# A minibinder against a Novosphingobium GCN5-like N-acetyltransferase

Target sequence: MFVRTERMFLRPAWPEDLDDLVEILGEEGVQCTVGVSPLLRDVAGIAAFLNRSSDPRLPHLVMYLRAPDGPRLVGGIALAADEDGGVEISYWIVARYRGRGFAREALRAVMNQARALGYRRVVAKHFAEGLATHRVLESVGFADTGKVHSRYSNARGMEFAARTYVADLATRPWHGLPDADVIAPAPAMCA

Starting binder: MSKFSAEELDSLEALIEYFIKRIRRKWDELVEAGFDKFKEELKEAEERIEELEQVLEEVKEEKKQ

Predicted starting complex, target first:
């Protein structure tokens, strides 16, 4: 699955991305911004991240900025199976790219893909002290459920409160919202 | 029906070509280190190149429209 956005190219995470991911961890460490507990604290966790997604219905993408001086790793975004037959979305953004709209841009693209894959419901779980993350999630159709659950944080090594957001994809398409610019999945080559 | 400018399509094309070249360099290194030893890794690299080449062709076709 390959996705293009206004500023980024999203593609499957591959083992050759290891050097790019190790480089950002060596400088500042990586924490999952939204979603599942991150395993990106060391090389073993990165390798597990790179090998997690083999199910074509559960995309696991790396995000590269299209820049004049070459590609730059911006973050990652993935869908994972949720316990109630839905999917959970997770993403992380490299620190120097946070607050620049890349999360919203990637979320729009993946939410459109989740609809195309036939998912009716997407869940996002965010630690309660997330700064502007609730605004990003709401801007792409998530609603705060008011539910808070205790959830283990690998980054902090302890339980923290996580707030649950839900997006309902079974409703009619939104009027006036531009679709994210998804490259059609191979192989339907019609022209 | 392209939503992207020619400049944006050129940037995407260049990025895809960059990834293809990077995987080809890795492929060459694996062959030099031992073709039979890295047979699975070589096959996976070839598959990724083929996928990227297909996406690249779609971008090139869009530029013609």
């Amino acid at each position: 699955m390959f996705v293009r956005t206004e500023r980024m190219f999203l593609r499957p995470a591959w083992p050759e991305d290891l050097d790019d991911l190790v480089e950002i961890l060596g400088e500042e460490g990586v924490q999952c911004t939204v979603g599942v507990s991150p395993l990106l604290r060391d090389v073993a966790g990165i390798a597990a991240f790179l090998n997690r997604s083999s199910d074509p219905r559960l995309p696991h993408l790396v995000m590269y900025l299209r820049a004049p001086d070459g590609p730059r790793l911006v973050g990652g975004i993935a869908l994972a199976a949720d316990e109630d037959g839905g999917v959970e979305i997770s993403y992380w953004i490299v620190a120097r790219y946070r607050g620049r709209g890349f999360a919203r841009e990637a979320l729009r693209a993946v939410m459109n893909q989740a609809r195309a894959l036939g998912y009716r419901r997407v869940v996002a779980k965010h630690f309660a002290e997330g700064l502007a993350t609730h605004r990003v999630l709401e801007s792409v159709g998530f609603a705060d459920t008011g539910k808070v659950h205790s959830r283990y944080s690998n980054a902090r090594g302890m339980e923290f409160a996580a707030r649950t957001y839900v997006a309902d994809l079974a409703t009619r398409p939104w009027h006036g919202l531009p679709d994210a610019d998804v490259i059609a999945p191979a192989p339907a080559m019609c022209a | 029906m392209s939503k992207f400018s020619a400049e944006e399509l050129d940037s995407l094309e260049a990025l895809i070509e960059y990834f293809i070249k990077r995987i080809r360099r890795k492929w060459d290194e694996l062959v030099e280190a031992g073709f039979d030893k890295f047979k699975e890794e070589l096959k996976e690299a070839e598959e990724r190149i083929e996928e990227l080449e297909q996406v690249l062709e779609e971008v090139k076709e869009e530029k013609k429209q």

All structures and binding effects described here were computed, not measured.

## The N-terminal loop and helix 1

The Phe4Leu mutant was predicted to weaken binding greatly relative to the starting design. Phe4, in the binder's N-terminal loop, had rested against target Arg4 and Thr5. With the smaller, nonaromatic leucine, the binder could not be placed reliably, so the cause remained uncertain.

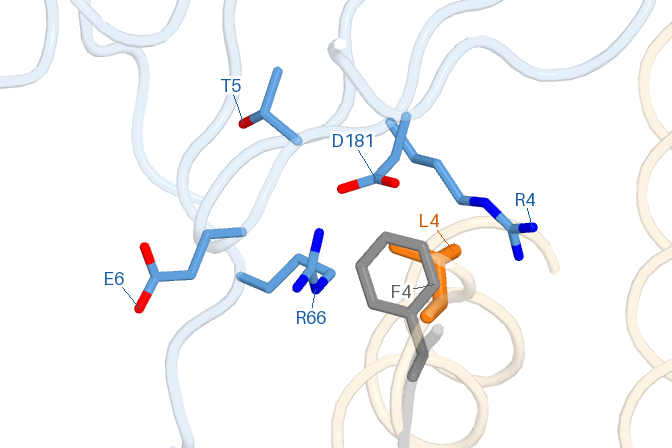
Phe4Leu laid onto the earlier pose near target Arg4, Thr5 and Glu6, with the old side chain gray, the new one orange and target residues blue. Here and below, any dashes link polar atoms that lie close in one sampled model; the text counts only contacts that most of the models share.

Predicted affinity decreased sharply with Ile23Thr in helix 1. The isoleucine had contacted target Trp14 and Glu16, and the mutant gave no trustworthy pose. Threonine keeps the branched shape but is smaller and polar, probably making it a poorer cover for the tryptophan ring.

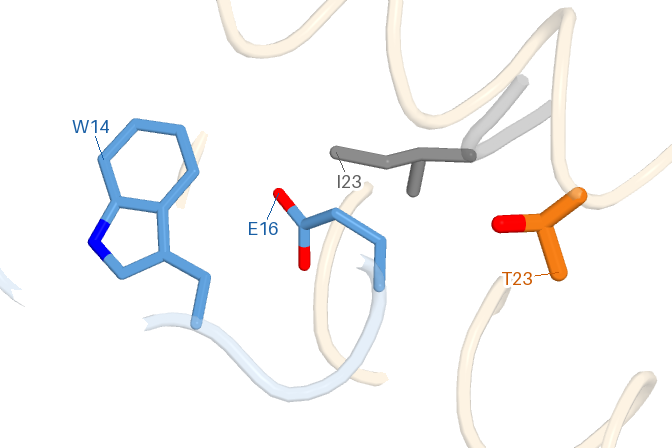
Ile23Thr with target Trp14 and Glu16.

Phe19Leu, a turn earlier, was expected to reduce affinity severely. The binder's phenylalanine had lain across the target's strand residues Phe9, Arg11 and Tyr64. The mutant's placement was uncertain, but leucine plausibly lacked the broad, flat face that suits aromatic neighbors and an arginine.

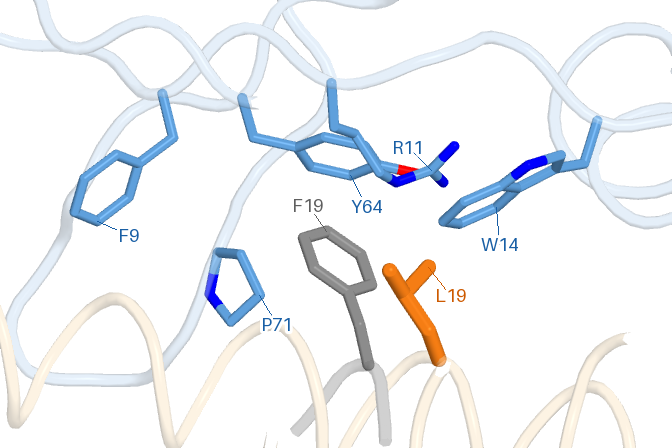
Phe19Leu with target Phe9, Arg11 and Tyr64.

Ser11Ala left predicted affinity essentially unchanged. Serine in helix 1 had leaned on target Arg66, which alanine only grazed, suggesting that the hydroxyl contributed little. The starting design remained the running best.

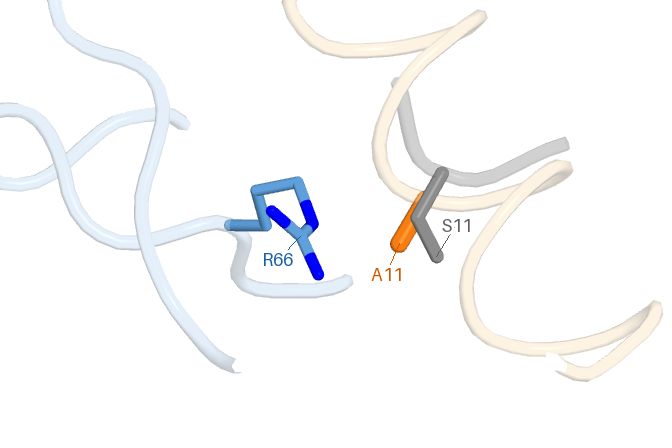
Ser11Ala with target Arg66.

The Ile16Tyr substitution was expected to hurt binding badly. Ile16 of helix 1 had sat against target Phe9, and no dependable pose emerged with tyrosine. The longer ring and its hydroxyl may not have fitted this nonpolar spot.

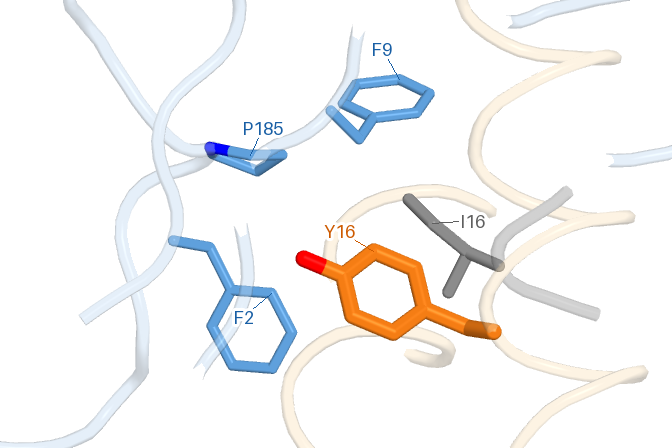
Ile16Tyr with target Phe2, Phe9 and Pro185.

With Leu12Met, predicted affinity fell steeply. Leu12 of helix 1 had nestled among target Arg4, Phe9 and Arg66. Methionine is also hydrophobic, though longer and more flexible, and the mutant's unresolved pose offered no explanation for the loss.

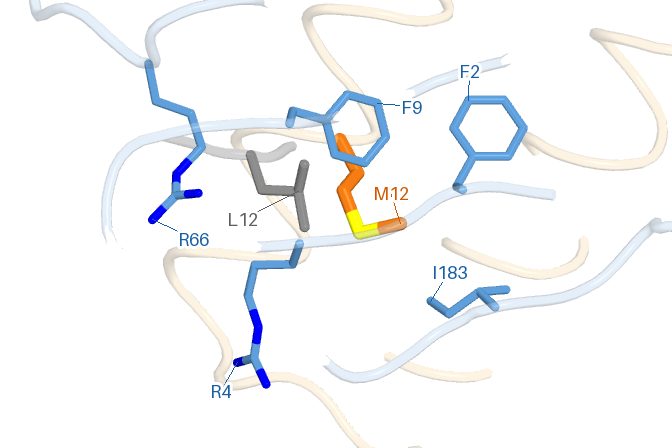
Leu12Met with target Arg4, Phe9 and Arg66.

## Helix 2 near the target's tail

Glu58Phe was predicted to weaken binding. The glutamate had only brushed target Ile183 and Ala184, whereas phenylalanine settled onto Ile183, and binder Glu8 gained salt bridges to target Arg4 and Arg66. However, binder Phe4 left target Thr5, binder Val55 left target Phe9, and binder Glu62 lost its salt bridge to target Arg4. These losses apparently outweighed the gains.

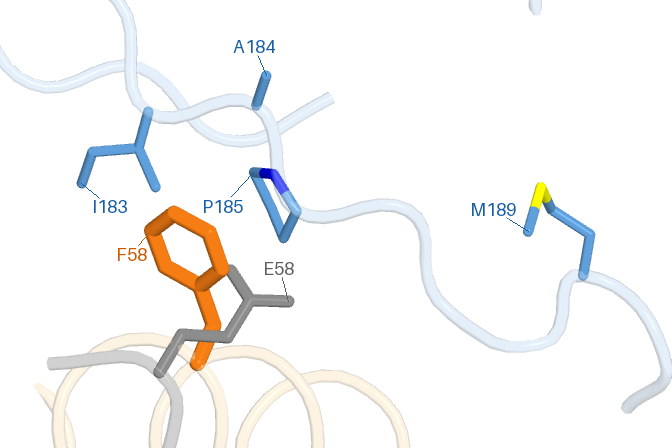
Glu58Phe with target Ile183, Ala184 and Pro185.

## Helix 1 beside target Arg66

Ser11Thr was expected to reduce affinity substantially. The serine had touched target Arg66, but the mutant could not be positioned with confidence. Since alanine had been tolerated, threonine's extra bulk or its poorer fit in helices seemed the likely problem.

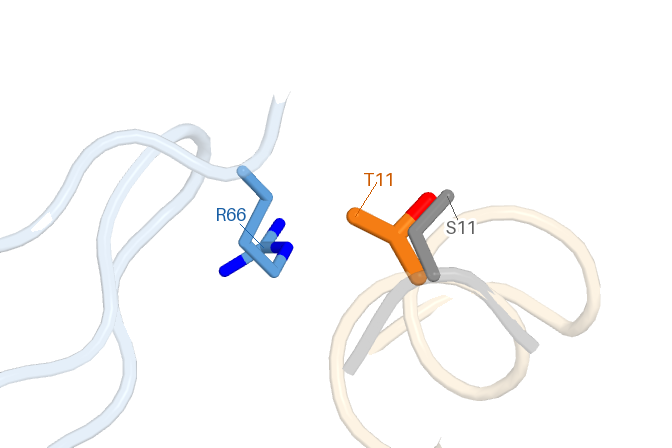
Ser11Thr laid onto the earlier pose beside target Arg66.

Leu15Asp was predicted to strengthen binding. Leucine had contacted target Phe9, Arg66 and Pro71, and aspartate kept only Pro71. Elsewhere, binder Arg22 gained a hydrogen bond to target Tyr64, binder Lys26 formed a salt bridge with target Asp19, and binder Leu52 reached target Phe9.

The shorter side chain may have let the helices settle differently. A negative charge could also suit the neighborhood of Arg66, although no salt bridge to it appeared. Asp15 was carried forward in the new running best.

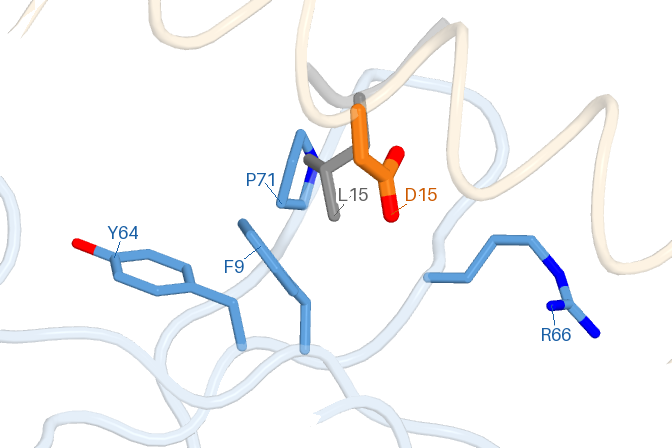
Leu15Asp with target Phe9, Arg66 and Pro71.

## The N-terminal loop and the edge of helix 2

Met1Asn made no appreciable difference to predicted affinity. The binder's first residue went from skimming target Asp181 to having no persistent contact, and binder Glu58 lost a contact with target Ala184. Neither seemed important, and the substitution was not kept.

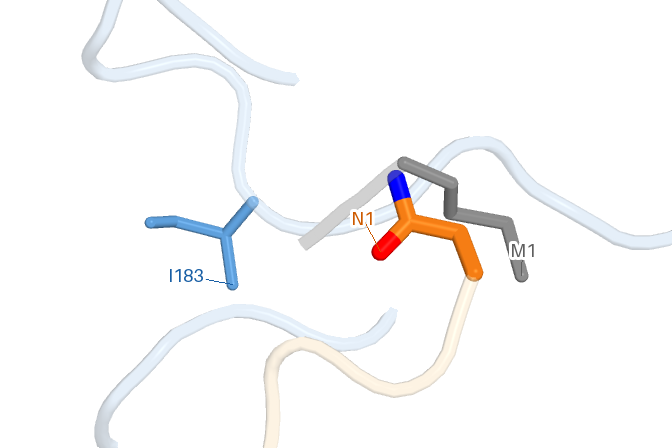
Met1Asn near target Ile183, with the old binder laid onto the new pose.

Glu51Gln in helix 2 was expected neither to help nor to hurt. Glutamate had touched target Phe2 and Pro187, while glutamine retained Phe2 alone, and binder Glu58 again left target Ala184. Both side chains can lay their methylene groups against a ring, which may explain why the charge was dispensable. The running best kept Glu51.

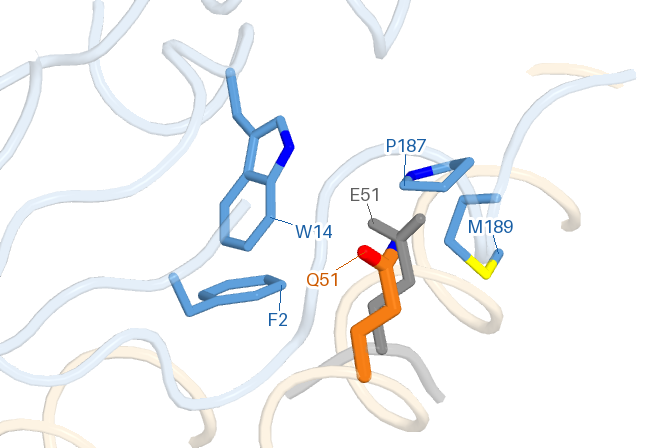
Glu51Gln with target Phe2 and Pro187.

Predicted affinity held about level with Phe4Asn, which was not carried forward. Asparagine gave up the ring's contacts with target Arg4 and Thr5 and made no lasting replacements. The ring was therefore apparently unnecessary in this design. The contacts did not explain why leucine had fared so poorly, though that mutant had also lacked Asp15.

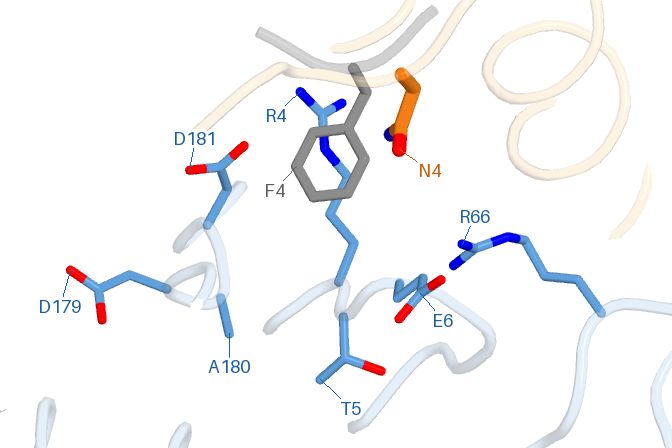
Phe4Asn with target Arg4, Thr5 and Glu6.

## The helices around target Phe9 and Glu16

Leu12Met, this time alongside Asp15, was expected to enhance affinity. Leucine in this background had contacted target Arg4 and Phe9, whereas methionine lay against Arg4 and Arg66. Binder Asp15 now met Arg66 too, and binder Arg22 rested on target Glu16. In exchange, binder Phe4 left target Arg4, binder Ile16 left target Phe9, binder Lys26 lost its salt bridge to target Asp19, and binder Glu8 approached the like-charged target Glu6.

The two Leu12Met mutants differed only at position 15, so the computed benefit depended on that neighbor. Replacing Leu15 may have freed room for a flexible methionine to lie along the arginines. This mutant became the running best.

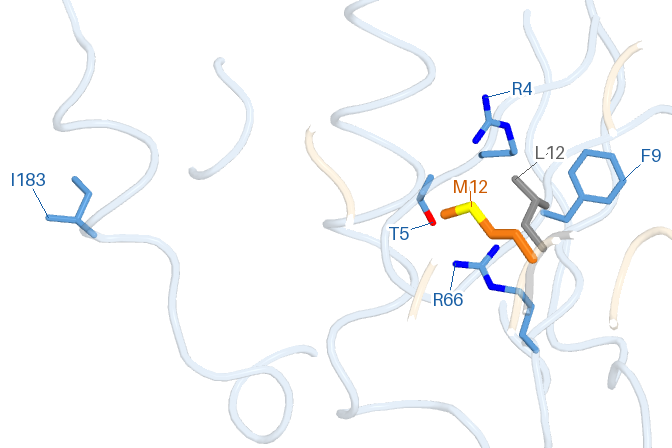
Leu12Met with target Arg4, Phe9 and Arg66.

Val55His in helix 2 was predicted to weaken binding markedly. Valine had touched both target Phe2 and Phe9, but histidine held only Phe2. A larger, polar ring probably suited the space between the phenylalanines less well than a compact hydrophobic group.

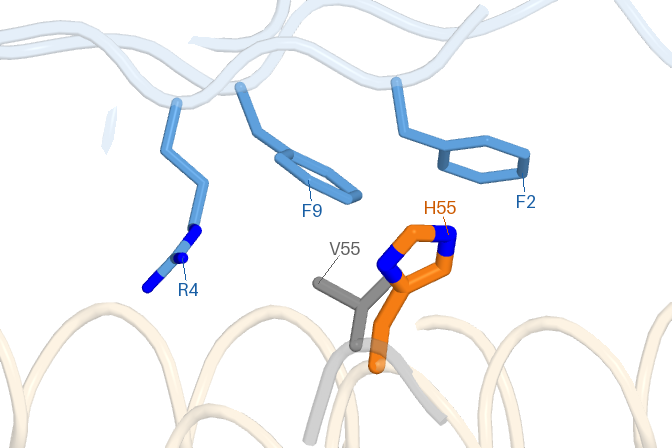
Val55His with target Phe2, Arg4 and Phe9.

A large decrease in predicted affinity followed Arg22Val in helix 1. Despite lying near the like-charged target Arg11, the arginine had formed salt bridges with target Asp17 and Asp20, rested on Glu16 and hydrogen-bonded to its backbone. Valine scarcely reached Glu16.

Binder Phe4 shifted from target Thr5 to Arg4, binder Ile16 regained target Phe9, binder Tyr18 left target Gly70, and binder Glu8 moved away from target Glu6. None of this appeared to compensate for losing a long, positive side chain at an acidic patch.

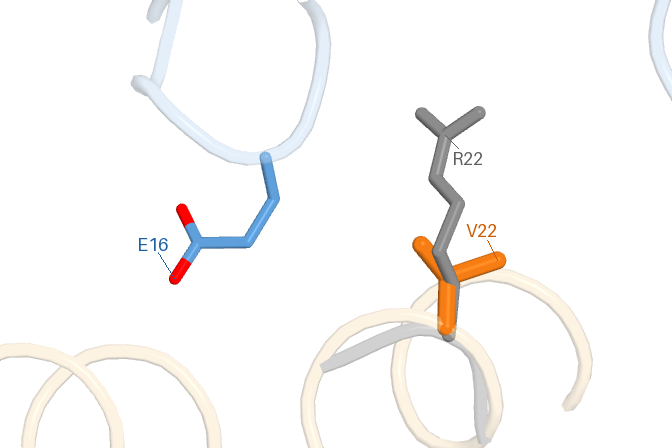
Arg22Val beside target Glu16, with the old binder laid onto the new pose.

## What the target wants from a binder

The best design combined Leu15Asp with Leu12Met. It had a confidently modelled interface and was predicted to bind far more strongly than the starting design.

Final binder: MSKFSAEELDSMEADIEYFIKRIRRKWDELVEAGFDKFKEELKEAEERIEELEQVLEEVKEEKKQ

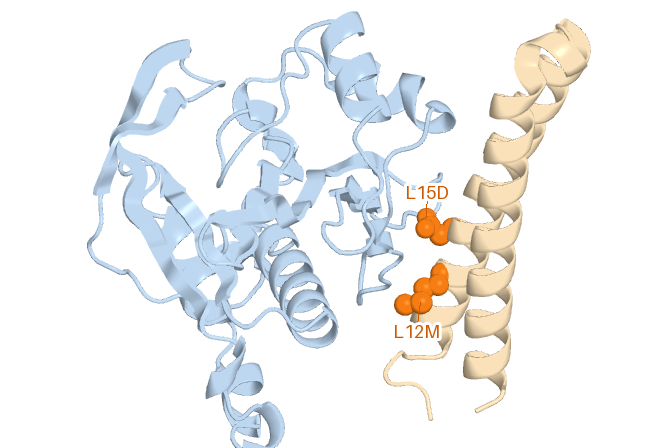
The final complex, with the target pale blue, the binder pale orange and the side chains that differ from the start as orange spheres.

The predictions favored a hydrophobic center with a suitable shape at each binder position: an aromatic ring at 19 over target Phe9, Arg11 and Tyr64, isoleucine at 23 against target Trp14, and compact valine at 55 against target Phe2 and Phe9. Binder Leu52 also covered Phe9 and Trp14, but was never varied.

Beside this center, they favored a long, positive side chain at binder position 22, reaching target Asp17 and Asp20. Salt bridges from binder Arg48 to target Glu16 and from binder Glu62 to target Arg4 were also modelled, though not tested directly. Near target Arg66, short, acidic Asp15 was preferred over leucine, and flexible Met12 was favored only in its company. Binder positions 1 and 51 tolerated polar amides, as did position 4 with Asp15 present.

The predictions argued against shrinking Phe19 or Arg22, introducing polarity at 23 or 55, placing aromatic bulk at 16 or 58, and putting threonine at 11 or leucine at 4. Several of these mutants lacked a reliable pose, so the reasons remained tentative, and position 12 showed that a substitution's predicted effect could reverse when a neighbor changed.